# Design review: a minibinder against a bacterial diphthamide synthase domain-containing protein

Target sequence: MRKFIMSYSCGKDSTLALYRMIKNGHIPASLLVTVNKSENRSWFHGVPEALIKKVSNSLNIPVILVESKGDNYASTFTEALIHGKKNLGVDSCIFGDIDLEEHRTWCTDRCNEAGIEAIFPLWQEDREELVYEFIDSGFKTVIKNVKLQCMGEKFLGKILTRDVVKDIKGTGSDACGENGEYHTFVYDGPIFKYPIKFKTNGIVKNETHGFLDIEEICNE

Starting binder sequence: GSLIIVEEVIGLASGNKKAEKEVAKRLSTFSPPFLIFLMFDELKKAKESGEISDEKYKKMVDILKEFIDKYGGQNFDMKVLKKLAKAWKKV

Computed backbone of the complex, before any changes:
Amino acid sequence: MRKFIMSYSCGKDSTLALYRMIKNGHIPASLLVTVNKSENRSWFHGVPEALIKKVSNSLNIPVILVESKGDNYASTFTEALIHGKKNLGVDSCIFGDIDLEEHRTWCTDRCNEAGIEAIFPLWQEDREELVYEFIDSGFKTVIKNVKLQCMGEKFLGKILTRDVVKDIKGTGSDACGENGEYHTFVYDGPIFKYPIKFKTNGIVKNETHGFLDIEEICNE
Amino acid sequence: GSLIIVEEVIGLASGNKKAEKEVAKRLSTFSPPFLIFLMFDELKKAKESGEISDEKYKKMVDILKEFIDKYGGQNFDMKVLKKLAKAWKKV
Repeated sequence: MRKFIMSYSCGKDSTLALYRMIKNGHIPASLLVTVNKSENRSWFHGVPEALIKKVSNSLNIPVILVESKGDNYASTFTEALIHGKKNLGVDSCIFGDIDLEEHRTWCTDRCNEAGIEAIFPLWQEDREELVYEFIDSGFKTVIKNVKLQCMGEKFLGKILTRDVVKDIKGTGSDACGENGEYHTFVYDGPIFKYPIKFKTNGIVKNETHGFLDIEEICNE
Repeated sequence: GSLIIVEEVIGLASGNKKAEKEVAKRLSTFSPPFLIFLMFDELKKAKESGEISDEKYKKMVDILKEFIDKYGGQNFDMKVLKKLAKAWKKV
């Protein structure tokens, strides 16, 4: 039995990794999310901080928000892990990476600096089978980001179903999006106490990527 | 040396279009924020080891920060990285 920090993107892979750890009897002490405070969004998937907090509440797992402008990311990540070891009693940090060796090495180095173990539950498993495991487990996720050279903007806002996975493969893209073809926002599933409600404000594009603009539903 | 990703990014401005395309393909497997974080980490390590001078470190970091402020970390596509490469070559 492990007590762990989950490096969390709110995406399908980090959610599946989290789910596997919980199912195997391990204890999630905290989520860890790196935030760009000038935009109040996560660095990697652009998820609004307010939605991250709602996800944390629905999962009933606290979140450590690591603020970074980029130039201190490694040190602030390691400091968060040291905090988790000393104050939360964690022995490991979990990552949802599948086969990007450079990211695995970087994450392992940060954990070694903090004196905890890096664990990659999905490492080198079949990408398509992982997507189906995620879907068949009952998780609901929307496609939030696409790489436009790989997938058209028509995919933004679609719920990731088996049929949508077939459509993704039909573009020549990786079914799991591990090459950055797409990213998702998970809003419901087995470990969620309630579905996360959010609104969409349309699509934002640059020359290479399309993004679904999502926000919390404001009560005021 | 310590400047593995940084030197690959500079290679986007090598002038050899085939080599530039191959580097761009390899770099596109990383998320843009992770590339930014790797580049900062490499520059810091190179400064600490003495591989680059404090002056060169400061100039390269200041340029990277200016690009992040101008374009945003999530918008560091291959065109932005190529502009960064050109600016870094002048250092």

All structures and binding effects described here were computed, not measured.

## 1. P33V/Q74Y

In the starting binder, P33 rested against target W43 and F44, while loop residue Q74 only grazed the target. The P33V/Q74Y design was predicted to bind better and became the baseline. V33 kept proline's partners, while Y74 hydrogen-bonded to the target's F44 backbone and lay against F44, H209 and F211. These aromatic contacts probably helped, though neither replacement was tested alone.

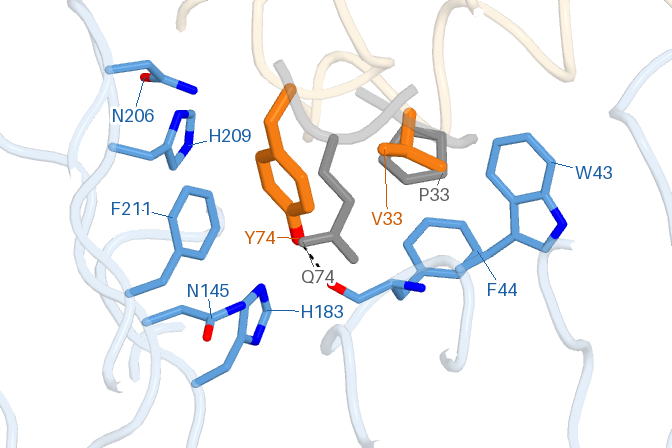
P33V/Q74Y, with old side chains gray, new ones orange, and target residues including W43, F44, H209 and F211 blue. Here and below, any dashes link polar atoms that lie close in one sampled model; the text follows the consensus of the predictions, so the two can differ.

## 2. V33M/D77P

Binder V33 touched target W43 and F44, and D77 brushed target E207 and T208. Against the baseline, V33M/D77P fell far short in predicted binding. The model could not place this binder reliably, so no contacts explained the loss.

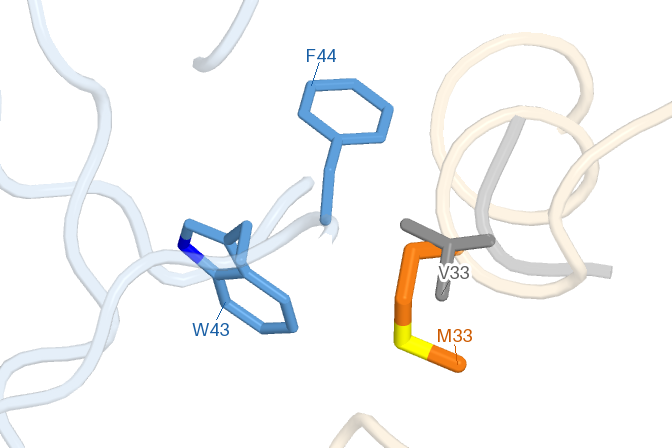
V33M beside target W43 and F44.

## 3. S28N/Y74E

Binder S28 skimmed target N179, while Y74 engaged target F44, H209 and F211. For S28N/Y74E, the model expected binding to hold roughly level, and the baseline stayed. N28 made only glancing contacts. E74 kept target F211 and hydrogen-bonded to the backbone of target H45 and G46, possibly offsetting the lost ring contacts.

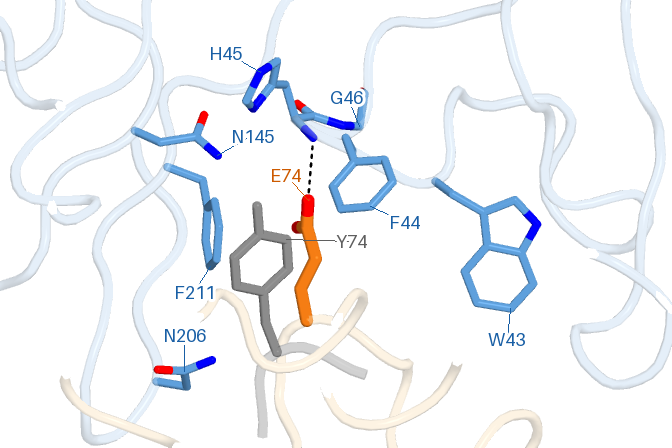
Y74E near target F44, H45, G46 and F211.

## 4. F37I

F37, on binder helix 3, contacted target W43, F44, G70 and Y73. The predicted outcome of F37I was a large gain in binding, and the replacement was carried forward. I37 sat among target F44, Y73 and W106. A compact, branched hydrophobe apparently fitted between these rings better than another ring did.

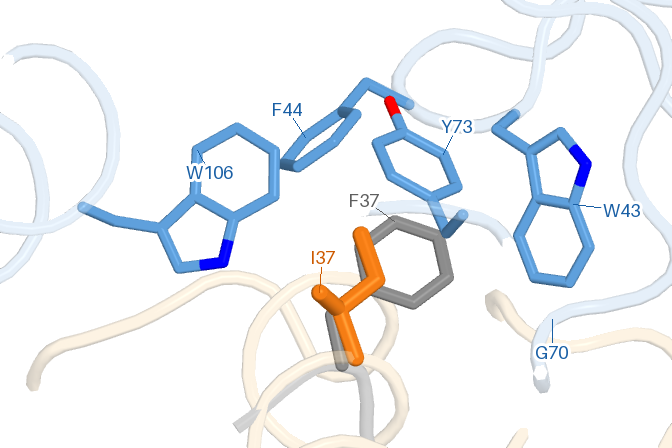
F37I among target W43, F44, G70, Y73 and W106.

## 5. D69Q

D69, on binder helix 4, scarcely reached target S38. The D69Q design was predicted to bind far worse than the baseline. Q69 remained just as marginal, and binder Y74 added a contact with target H45. The contacts did not explain the loss, although removing a negative charge may have mattered.

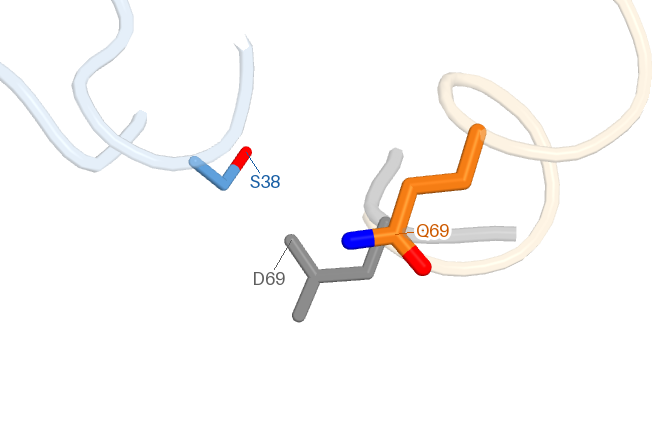
D69Q beside target S38.

## 6. I37W

Binder I37 lay against target F44, Y73 and W106. Set against the baseline, I37W underperformed by a wide margin in the predictions. W37 kept those partners, added target T34 and W43, and hydrogen-bonded through its backbone to target Y73. Despite the extra contacts, the indole was probably too bulky to sit comfortably.

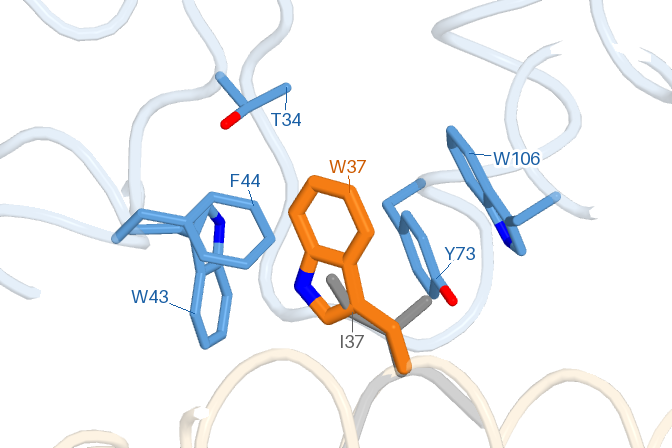
I37W among target T34, W43, F44, Y73 and W106.

## 7. I37V

This design shortened binder I37, which spanned target F44, Y73 and W106. For I37V, the model expected binding to fall below the baseline. V37 retained Y73 and W106 but no longer reached F44. Together with the aromatic replacements, this suggested a narrow size preference centred on isoleucine.

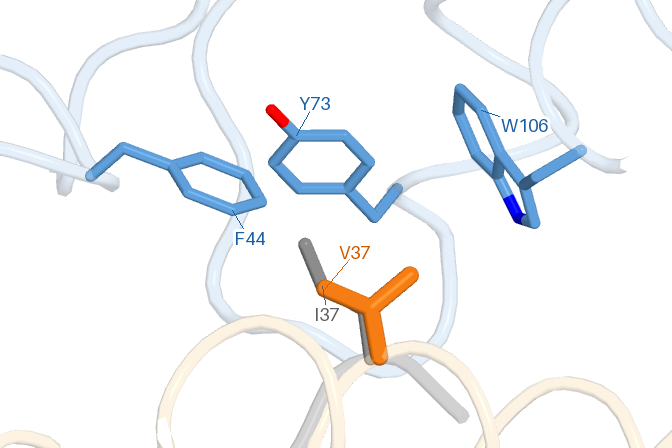
I37V with target F44, Y73 and W106.

## 8. P32A/V33P

Early in binder helix 3, P32 touched target H209, and V33 touched target W43 and F44. The computed outcome of P32A/V33P was a loss of binding, so the baseline stood. A32 had no stable contact, and P33 met only F44. Losing the H209 and W43 contacts plausibly contributed, but the replacements were not separated.

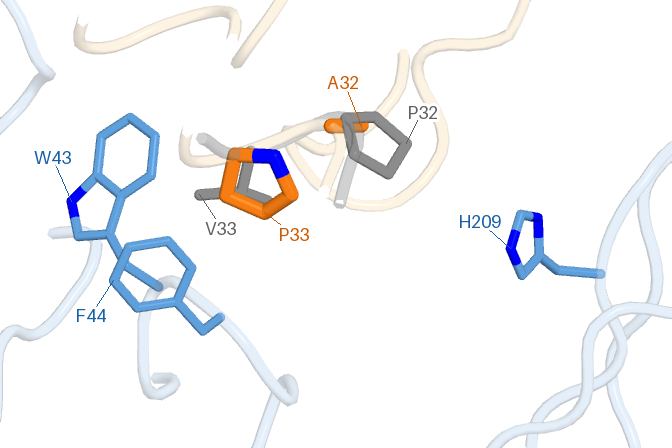
P32A/V33P near target W43, F44 and H209.

## 9. F34L

F34, on binder helix 3, bridged target loop residue F44 and target helix residues E102, H103 and W106. The F34L design was modelled as binding much more weakly than the baseline. L34 kept only F44 and H103, suggesting that this site needed the breadth of a flat ring.

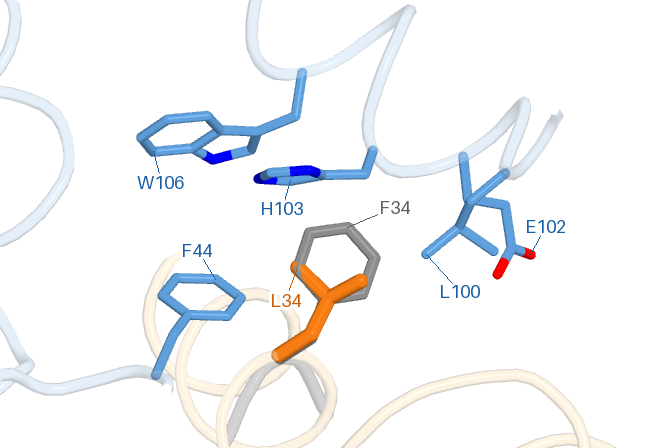
F34L among target F44, L100, E102, H103 and W106.

## 10. V33P/G73I

Binder V33 leaned on target W43 and F44, while binder loop residue G73 had no lasting contact. V33P/G73I outperformed the baseline in predicted binding, and both replacements were kept. P33 touched both target rings, and binder I73, I36 and I37 all gained contact with W43. Fuller burial of that tryptophan was a likely reason, though neither replacement was isolated.

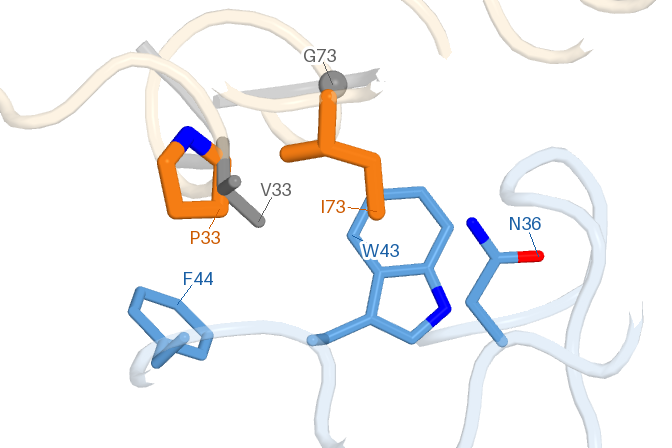
V33P/G73I near target N36, W43 and F44.

## 11. F30V/D41E

Binder loop residue F30 lay against target E102, and D41 on helix 3 hydrogen-bonded to target W106. For F30V/D41E, the model expected binding to fall sharply from the new baseline. E41 preserved the hydrogen bond, whereas V30 lost steady contact. The missing ring may have been responsible, though the longer acid could also have fitted poorly.

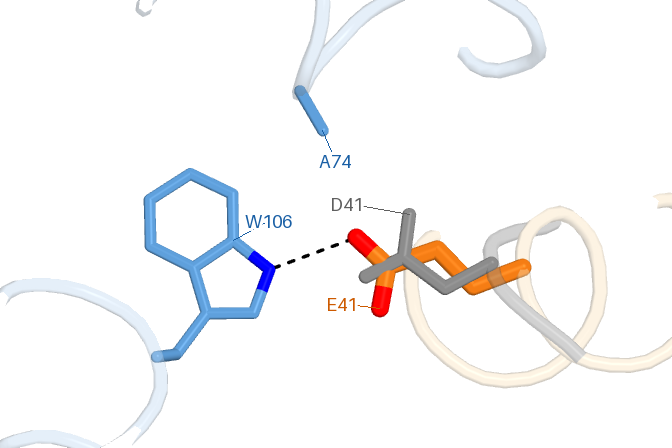
D41E with target A74 and W106.

## 12. I37R/I73R

Binder I37 contacted target W43, F44, Y73 and W106, and binder I73 also covered W43. The predicted outcome of I37R/I73R was a large loss of binding relative to the baseline. R37 lost W43 but hydrogen-bonded to target Y73. R73 formed a salt bridge with target E39 and hydrogen bonds to the target backbone at S42 and W43. These bonds probably could not repay the cost of burying charge in a hydrophobic patch.

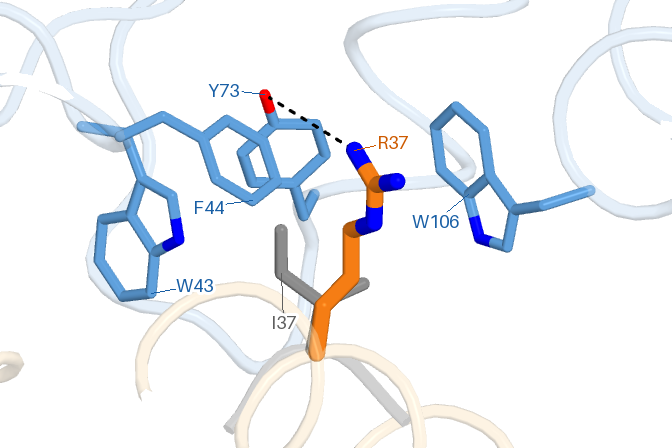
I37R among target W43, F44, Y73 and W106.

## 13. L38Y/N75L

L38 on binder helix 3 grazed target W106, and loop residue N75 hydrogen-bonded to target N206. The L38Y/N75L design was predicted to bind worse than the baseline. Y38 settled against W106, while L75 reached target F211 and bonded to N206 through its backbone. However, binder F34 lost target E102 and W106, and binder Y74 lost its hydrogen bond to target F44. The new contacts seemed to displace more useful ones.

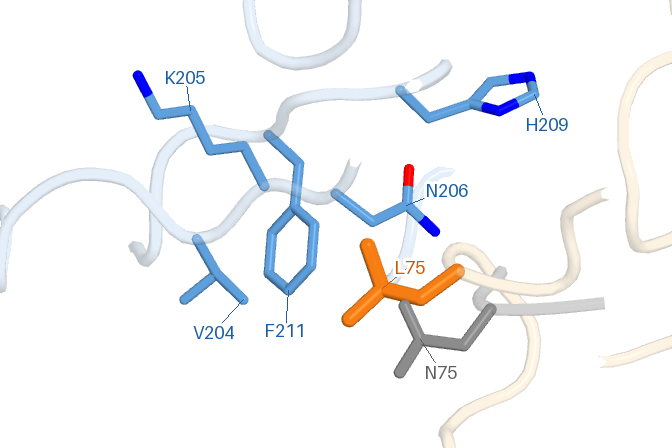
N75L near target N206, H209 and F211.

## 14. F30S/F40H

Binder F30 touched target E102, and F40 on helix 3 covered target G70 and D71. Compared with the baseline, F30S/F40H ranked far lower in predicted binding. S30 traded E102 for a hydrogen bond from its backbone to target K147. H40 bonded to the D71 backbone but lost G70. Polar bonds apparently substituted poorly for hydrophobic coverage at one or both positions.

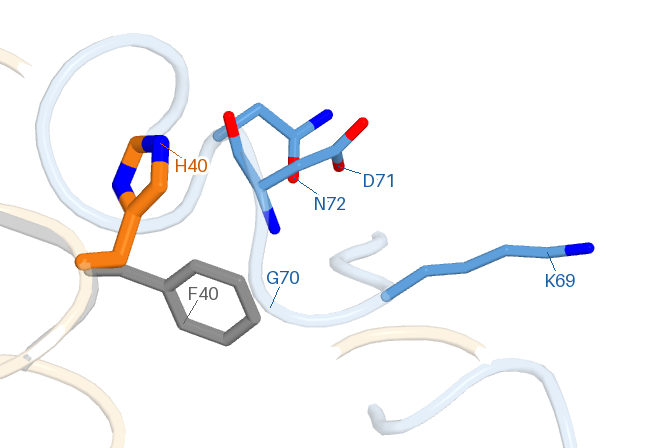
F40H beside target K69, G70, D71 and N72.

## 15. F34R/G72Y

Binder F34 met target F44, E102, H103 and W106, while binder loop residue G72 had no regular partner. For F34R/G72Y, the model expected binding to drop far below the baseline. Y72 reached target E39 and F211, but R34 kept only F44 and H103, and binder I37 lost F44. The resemblance to F34L pointed to the missing ring as a likely cause.

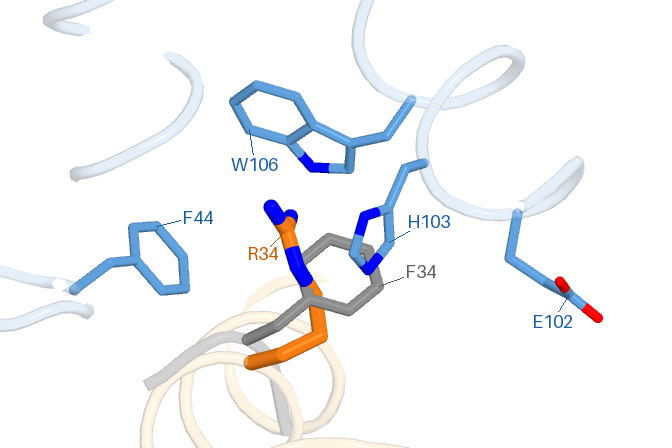
F34R among target F44, E102, H103 and W106.

## 16. K65Y/G72P

K65 on binder helix 4 touched target K69 and formed a salt bridge with target D71, while binder G72 made no persistent contact. The modelled outcome of K65Y/G72P was a loss of binding, leaving the baseline unchanged. Y65 kept both partners but exchanged the salt bridge for hydrogen bonds, and P72 gained no steady contact. Lost charge pairing or a stiffened loop could have been responsible.

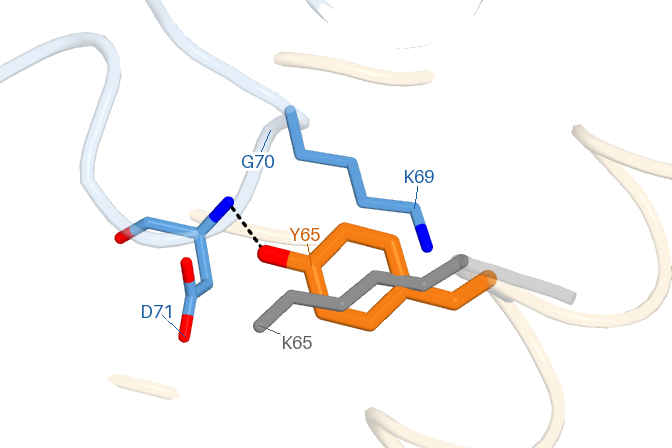
K65Y beside target K69, G70 and D71.

## The best design and what the target wants

Design 10 ranked best overall. It differed from the start by F37I/G73I/Q74Y and was predicted, with a confidently modelled interface, to bind far better.

Final binder sequence: GSLIIVEEVIGLASGNKKAEKEVAKRLSTFSPPFLIILMFDELKKAKESGEISDEKYKKMVDILKEFIDKYGIYNFDMKVLKKLAKAWKKV

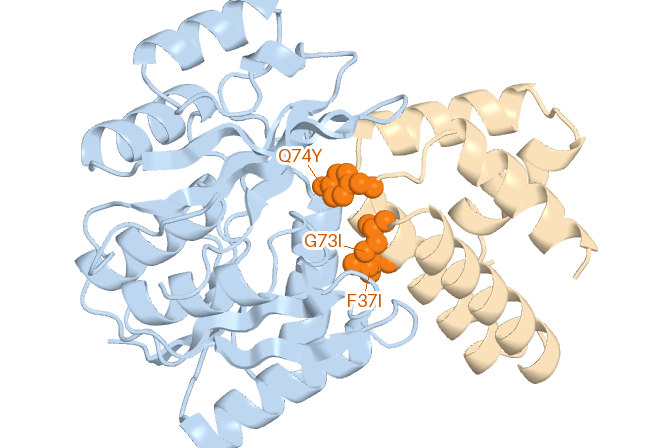
The final complex, with the target pale blue, the binder pale orange and the F37I/G73I/Q74Y side chains as orange spheres.

The predictions favored well-fitted hydrophobic coverage of target W43, F44, Y73 and W106. The clearest evidence, from single replacements, supported isoleucine at binder position 37, phenylalanine at 34 and, for unexplained reasons, aspartate at 69.

Paired replacements gave more tentative support to binder I73 against target W43, and to binder Y74 against target F44, H209 and F211, although glutamate at 74 appeared tolerable. Proline and valine both served at binder position 33. The better designs also retained binder F30, P32 and F40 for nonpolar contact, D41 and N75 for hydrogen bonds, and K65 for its salt bridge to target D71.

The predictions argued against shrinking or enlarging binder I37, removing the F34 ring, and placing arginine in the aromatic patch. Additional hydrogen bonds or contacts did not reliably improve predicted binding when they came at the expense of the existing fit.